# An antibody Fv against dihydroneopterin triphosphate 2'-epimerase

Target, the epimerase from Gammaproteobacteria: MSQPDAIIRIKNLRLRTFIGIKEEEIANRQDVVVNVAIHYPADKARDSEDINDALNYRTITKRIISHLENGRFSLLEKLTQDVLNIACEHHWVTYAEVEIDKLHALRYADSVSMTMSWRR

Starting antibody: VH: EVQLQESGPSLVKPSQTLSLTCSVTGDSITQGQWSWIRKFPGNKLEYMGYIMPLGTTAYHPSLKSRISITRDTSKNQYYLQLNSVTTEDTATYYCARDYLDYWGQGTSVTVSS VL: DIVLTQSPATLSVTPGDSVSLSCRASQSVGRMLHWYQQKSHESPRLLIKYVSTLESGIPSRFSGSGSGTDFTLSINSVETEDFGMYFCQQSYSEVSTFGGGTKLEIK

Predicted starting complex, target first:
């Protein structure tokens, strides 16, 4: 029987970035909401209670924040893929999923979102 | 189906640079972890290093001063460069996809005068 | 560096025997331990990932167990196609390491 992976969730990370191709979107930052789920085997971290054996979600979050705040994006596909690549970079990661909401993309909807995932 | 194929010289002289290419079909190297592994005479395996989608690399500590793993995403290929080779670098070289579920067929490289 | 020590170096058996191959890590690797088979003139083949998860297409006579530092690959009723080299690998380290291998050969 396999032991299930632990799941780290970064929930409703609210950031501002440039996203879109219209002149106002190129000129002005927009609100986005980032949700990340990261799966990894946490057996050693659980047993040792040593932070060095645990996946560092603070570092992952800081890299996501930096990438979005310092970046400019035309398409949600690129933005979401970049965040997914950050989420997957640690060699312990077995699965990750990223959803990014573009909050003010449509007049009559709360958001448009893009979801991407990767499995090792 | 995912396939990996190594290519490059089978004979390299000491002090020269070994350059190998891994050609990948059936998957994109813009995702996942892409590795080089070698097997020495005597059946010893060494994980040499890998490259990630963001271009980040990690290398075996004993090789770090002379190894480089790079890629060309437009060709879906990634590369091994090993500088200043000696006869102790004689091995079969494999490229492989993350957690080593797909391997190339391997290419035998001899380092000899 | 996490050293993986495999024992025995060579295991001679008759088809039909059941065998166990050992892999011992110099420090805990949790469940990040994997097993490979390599037959003559072939590339390594992943058998078992994360200690006990059988890779698709691998016969059920193969099984894995252990945790932390002590791991075992078991083959129930060895078949003639099973002879070859067996390696363990840990993926806890940024750059993983392999054990020295166990040669499974016909008695």
């Amino acid at each position: 029987m396999s032991q299930p992976d632990a799941i780290i969730r970064i929930k409703n990370l609210r950031l501002r970035t440039f996203i879109g191709i219209k002149e106002e979107e190129i000129a002005n930052r927009q609100d986005v909401v980032v949700n990340v789920a990261i799966h990894y085997p946490a057996d050693k971290a659980r047993d040792s209670e040593d932070i060095n054996d645990a996946l560092n979600y603070r570092t992952i979050t800081k890299r996501i924040i930096s990438h979005l705040e310092n970046g400019r994006f035309s398409l949600l596909e690129k933005l979401t893929q970049d965040v997914l690549n950050i989420a997957c970079e640690h060699h312990w990661v077995t699965y990750a999923e990223v959803e990014i909401d573009k909050l003010h993309a449509l007049r009559y909807a709360d958001s448009v979102s893009m979801t991407m995932s990767w499995r090792r | 189906e995912v396939q990996l194929q190594e290519s490059g010289p089978s004979l390299v002289k000491p002090s020269q640079t070994l350059s190998l290419t891994c050609s990948v079909t059936g998957d994109s190297i813009t995702q996942g972890q892409w590795s080089w592994i070698r097997k020495f005479p005597g059946n010893k395996l060494e994980y040499m290093g890998y490259i990630m989608p963001l271009g980040t690399t990690a290398y075996h500590p004993s090789l770090k001063s002379r190894i480089s793993i790079t890629r060309d995403t437009s060709k879906n290929q990634y590369y091994l460069q090993l500088n200043s080779v000696t006869t102790e670098d004689t091995a079969t070289y494999y490229c492989a996809r993350d957690y080593l579920d797909y391997w190339g067929q391997g290419t035998s490289v001899t380092v000899s005068s | 560096d996490i050293v993986l020590t495999q024992s025995p170096a060579t295991l001679s058996v008759t088809p039909g025997d059941s065998v166990s191959l050992s892999c011992r890590a110099s420090q805990s690797v949790g469940r990040m331990l994997h097993w490979y088979q390599q037959k003559s003139h072939e590339s390594p083949r992943l058998l078992i990932k994360y200690v006990s998860t059988l890779e698709s297409g691998i016969p059920s006579r193969f099984s894995g167990s252990g945790s932390g530092t002590d791991f075992t690959l078991s083959i129930n009723s060895v078949e003639t196609e099973d002879f070859g080299m067996y390696f363990c690998q840990q993926s806890y380290s940024e750059v993983s390491t392999f054990g020295g291998g166990t040669k499974l050969e016909i008695k």

Binder residues carry the prefix H: (heavy chain) or L: (light chain), and target residues carry none. Numbering is sequential along each chain rather than by an antibody scheme. All structures and changes in binding described here were computed, not measured.

The heavy chain met the target's helical residues Q81, N85, I86 and E89 and reached R120. The light chain covered P41, H91 and W92, along with the charged D5, D43, K44 and D53. The starting design served as the first lead.

## H:Y50G, H:T56P and L:S28K

With H:Y50G, H:T56P and L:S28K, the variant was a far poorer predicted binder than the start. H:Y50 had only grazed H91, but proline at H:56 removed a hydrogen bond to E89. L:S28 had packed against K44 and made a backbone hydrogen bond to it; lysine did neither, possibly through like-charge repulsion.

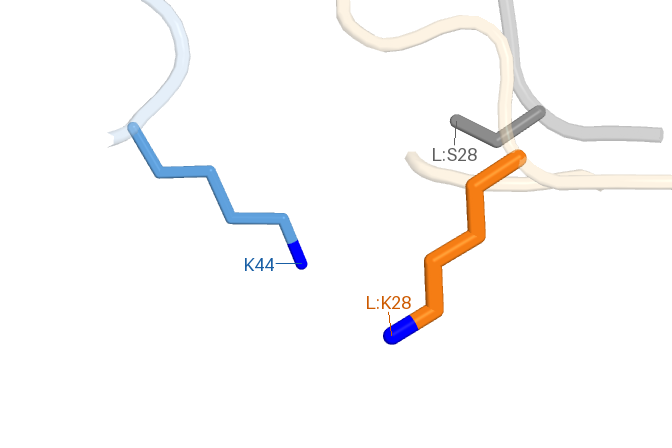
L:S28K beside K44, with the old side chain gray, the new one orange and target residues blue. Throughout, dashed lines are the polar contacts of just the one model drawn; only those that persist from model to model count as bonds in the text.

## L:S28A, L:Y50V and L:E94D

Combining L:S28A, L:Y50V and L:E94D gave a much poorer predicted binder, with no reliable placement on the target. The original residues had contacted K44, P41 and T94, and H91, respectively. Each replacement was smaller, so lost reach is a plausible cause.

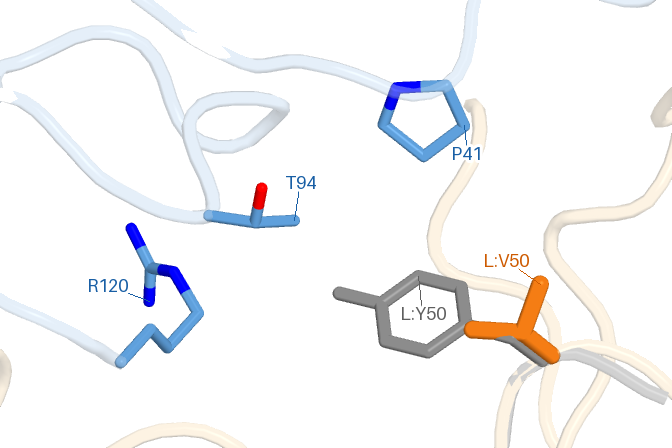
L:Y50V overlaid on the lead's pose, with P41, T94 and R120.

## L:G30P and L:Y92F

L:G30P with L:Y92F made a far poorer predicted binder. Proline added packing against K44, while L:Y50 lost contact with P41. In CDR-L3, phenylalanine preserved tyrosine's packing on K44 and W92 but lacked the hydroxyl to hydrogen-bond with D53.

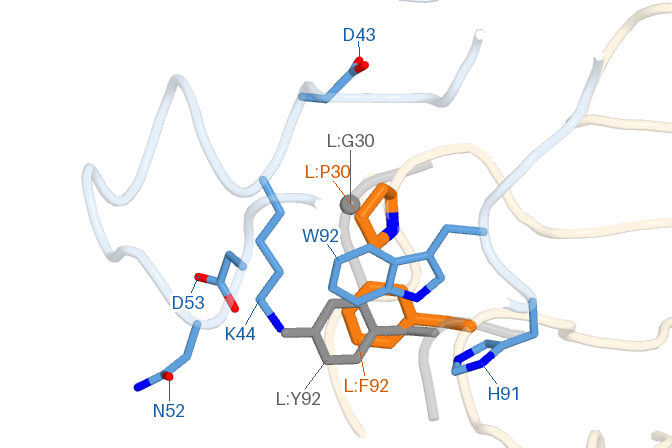
L:Y92F and L:G30P among D43, K44, N52, D53, H91 and W92.

## H:D98L and L:Y92E

The variant carrying H:D98L and L:Y92E was a poorer predicted binder. Leucine gave up the CDR-H3 salt bridge to R120. Glutamate gained one with K44, but put a negative charge near D53, where tyrosine had offered a hydrogen bond.

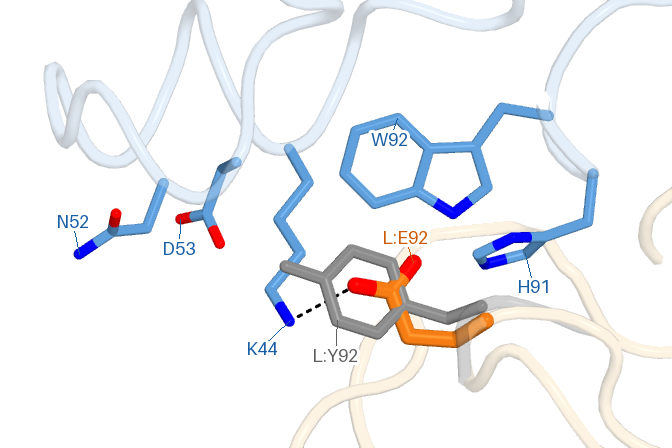
L:Y92E with K44, N52, D53, H91 and W92.

## H:L54E and L:S52T

H:L54E and L:S52T produced a far poorer predicted binder whose position was uncertain. L:S52 had made no stable contact, whereas H:L54 had packed against N85, I86 and E89. A carboxylate so near E89 may have been repelled.

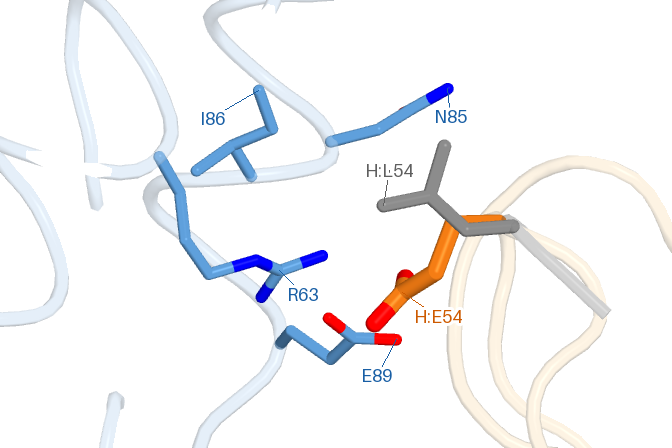
H:L54E overlaid on the lead's pose, with R63, N85, I86 and E89.

## H:M52F and L:M32F

Together, H:M52F and L:M32F yielded a better predicted binder, which became the current lead. The phenylalanines kept the methionines' partners: E89 for H:52, and P41 and W92 for L:32. Rigid rings may have fitted these surfaces more snugly, though neither was tested alone. CDR-H1 also gained a backbone hydrogen bond to N85 and packing on Q81 and W118.

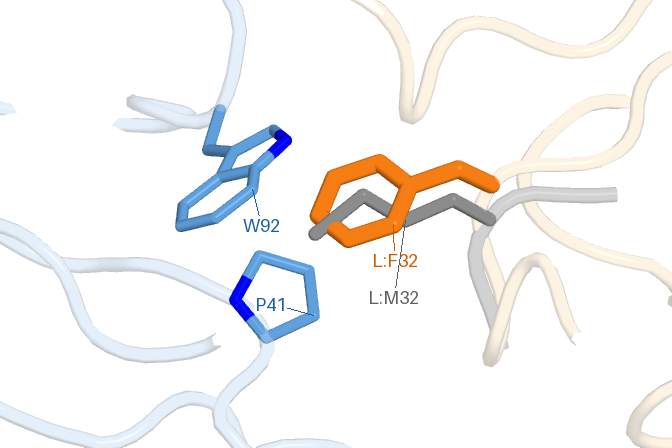
L:M32F against P41 and W92.

## H:T30L, H:Y50K and H:F52I

After H:T30L, H:Y50K and H:F52I, the variant was a poorer predicted binder than the current lead. H:30 lost its backbone hydrogen bond to N85, H:50 still only brushed H91, and isoleucine continued to pack on E89. H:Q33 exchanged its hydrogen bond to R120 for one to the E89 backbone, suggesting that the loops had shifted.

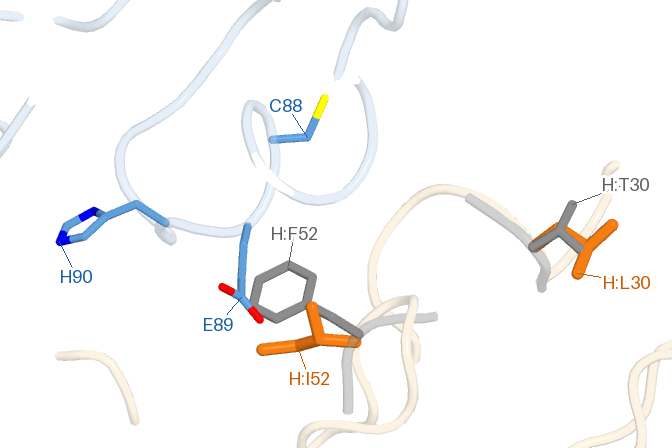
H:F52I and H:T30L near C88, E89 and H90.

## H:L54I and H:Y99H

Pairing H:L54I with H:Y99H gave a poorer predicted binder. Isoleucine, which branches closer to the backbone, kept leucine's contact with N85 but not I86. Histidine still packed on R120, yet seemed too short for the hydrogen bond that tyrosine had made to the R120 backbone in this lead.

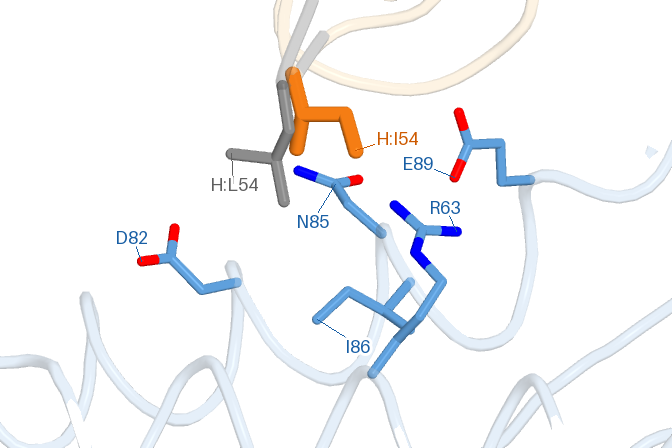
H:L54I with R63, D82, N85, I86 and E89.

## L:R31Q and L:Y92E

L:R31Q plus L:Y92E was also a poorer predicted binder. The CDR-L1 arginine had formed salt bridges with D5 and D43 and a hydrogen bond to the Q3 backbone; neutral glutamine kept none of these. Glutamate at L:92 again paired with K44 but lost the bond to D53.

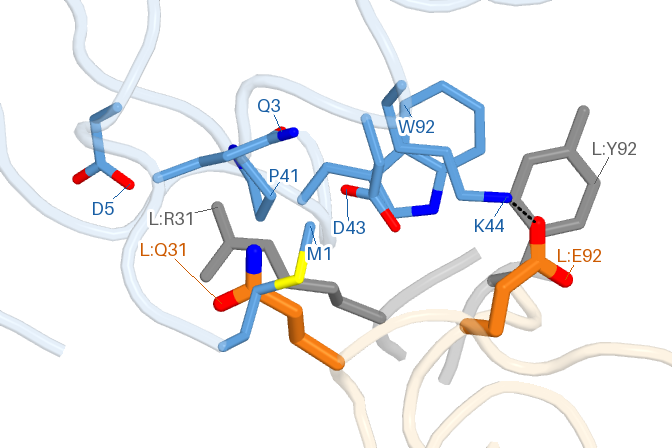
L:R31Q and L:Y92E with M1, Q3, D5, P41, D43, K44 and W92.

## H:G32E and L:Y92F

Introducing H:G32E and L:Y92F left a poorer predicted binder. Phenylalanine packed against D53 but could not hydrogen-bond to it. Glutamate, like glycine, hardly reached W118, but its neighbors H:T30 and H:Q31 lost their bonds to N85 and Q81, perhaps because CDR-H1 had to accommodate it.

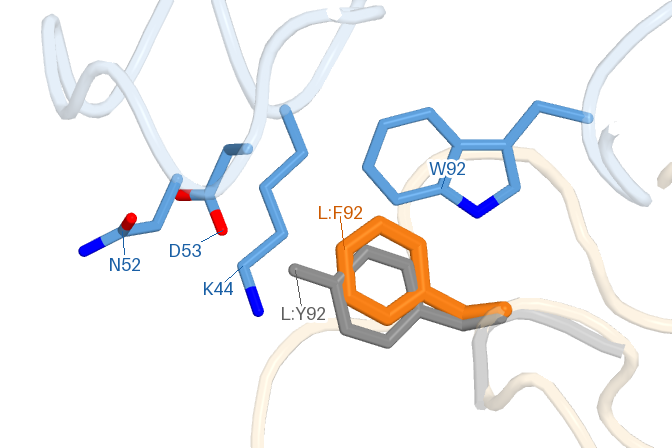
L:Y92F beside K44, N52, D53 and W92.

## H:P53A, H:L54T and H:T56K

The CDR-H2 replacements H:P53A, H:L54T and H:T56K made a better predicted binder, and all were carried into the new lead. Alanine retained proline's packing on N85. Threonine at H:54 gave up I86 but hydrogen-bonded to E89, taking over that role from H:56. There, lysine packed on E89, a suitable charge match, although no salt bridge appeared. H:F52 added contacts with N85 and C88, so the loop may have settled better as a whole.

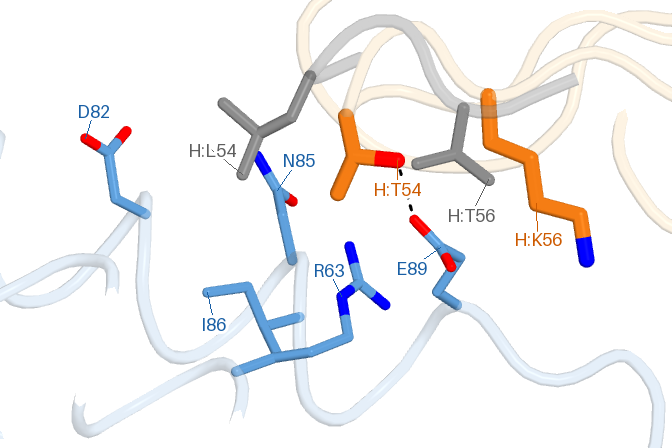
H:L54T and H:T56K with R63, D82, N85, I86 and E89.

## H:D98Y and H:Y99Q

With H:D98Y and H:Y99Q came a better predicted binder, which took over as the current lead. In the preceding lead, H:D98 had no longer formed its salt bridge and scarcely touched W118 or R120. Tyrosine packed against both and hydrogen-bonded to W118. Glutamine at H:99 kept the packing on R120 but lost a hydrogen bond to the H91 backbone, which suggests that the gain came from H:98.

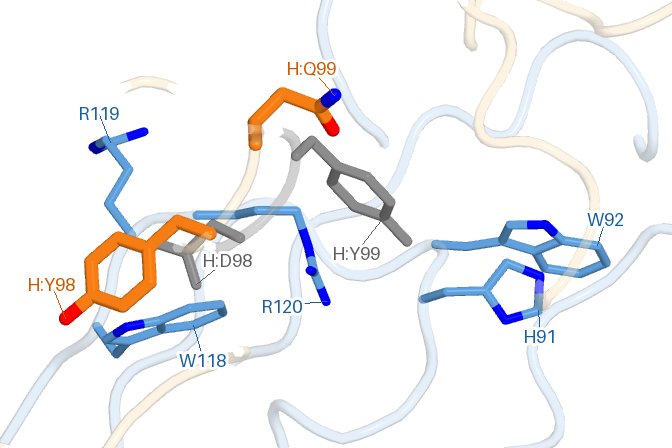
H:D98Y and H:Y99Q with H91, W92, W118, R119 and R120.

## L:F32I and L:Y92M

L:F32I and L:Y92M resulted in a poorer predicted binder. Isoleucine still met P41 and W92, and methionine still met K44 and W92, but the hydrogen bond to D53 disappeared. Removing two aromatic rings may also have loosened the fit around W92.

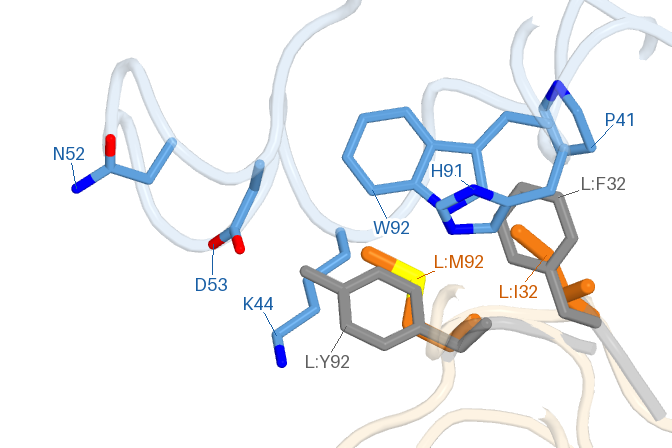
L:Y92M and L:F32I with P41, K44, N52, D53, H91 and W92.

## H:Y98L and L:Y50H

A variant with H:Y98L and L:Y50H was a poorer predicted binder. Leucine maintained packing on W118 and R120 without tyrosine's hydrogen bond, and H:Q99 lost its packing on R120. In CDR-L2, the smaller histidine only skimmed P41 and T94, where tyrosine had packed.

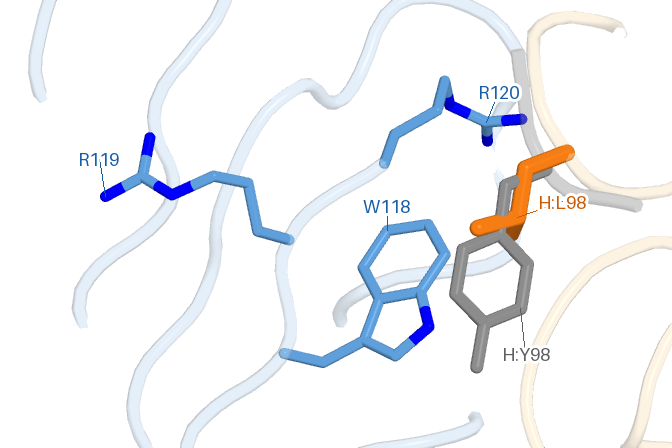
H:Y98L against W118, R119 and R120.

## H:T54N, L:G30M and L:F32G

Adding H:T54N, L:G30M and L:F32G produced a much poorer predicted binder that could not be placed with confidence. Glycine removed the ring that had covered P41 and W92, a likely cost. Asparagine may also have disturbed threonine's bond to E89, and methionine added bulk near K44, but these effects could not be separated.

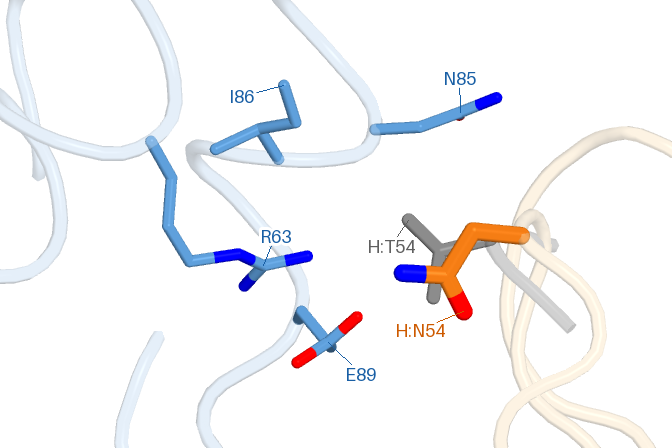
H:T54N overlaid on the lead's pose, with R63, N85, I86 and E89.

## H:T54I and L:Y92F

H:T54I with L:Y92F was a far poorer predicted binder. Each replacement removed a hydroxyl and its hydrogen bond to an acidic residue, E89 and D53 respectively. Isoleucine packed only on N85, while H:T30 and H:F52 both lost their contacts with that residue.

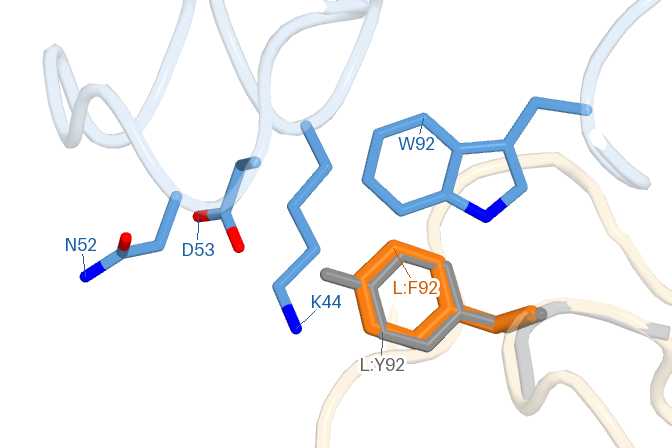
L:Y92F with K44, N52, D53 and W92.

## The resulting design

The best design overall carried H:M52F, H:P53A, H:L54T, H:T56K, H:D98Y, H:Y99Q and L:M32F. It was a far better predicted binder than the start, with a confidently modelled interface.

Final antibody: VH: EVQLQESGPSLVKPSQTLSLTCSVTGDSITQGQWSWIRKFPGNKLEYMGYIFATGKTAYHPSLKSRISITRDTSKNQYYLQLNSVTTEDTATYYCARYQLDYWGQGTSVTVSS VL: DIVLTQSPATLSVTPGDSVSLSCRASQSVGRFLHWYQQKSHESPRLLIKYVSTLESGIPSRFSGSGSGTDFTLSINSVETEDFGMYFCQQSYSEVSTFGGGTKLEIK

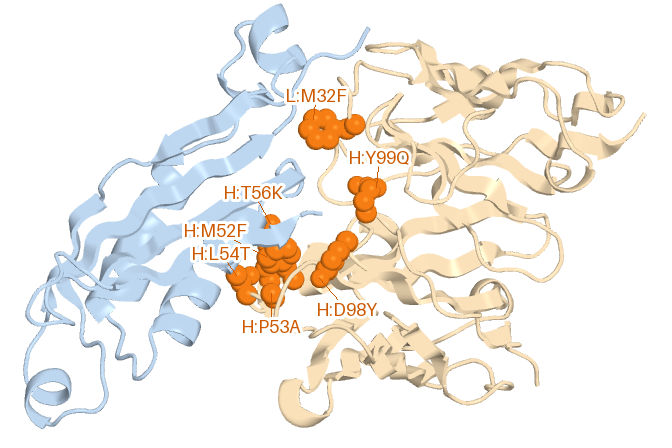
The final complex, with the target pale blue, the binder pale orange and side chains that differ from the start as orange spheres.

## What the target wants

Because replacements always came in groups, preferences at single positions are inferences. On the light chain, the predictions favored tyrosine at L:92, packing on K44 and W92 while hydrogen-bonding to D53; every variant that replaced it was a poorer predicted binder. They also favored arginine at L:31 facing D5 and D43, phenylalanine at L:32 over P41 and W92, and tyrosine at L:50 against P41 and T94.

On the heavy chain, the predictions favored phenylalanine at H:52 against N85, C88 and E89, threonine at H:54 bonding to E89, with alanine at H:53 and lysine at H:56 alongside. At H:98 they favored tyrosine, which offered W118 and R120 both a ring and a hydroxyl.

The predictions argued against placing acidic side chains near D53 or E89, shrinking the aromatic contacts, and removing hydroxyls that served as hydrogen-bond partners, even when the packing survived.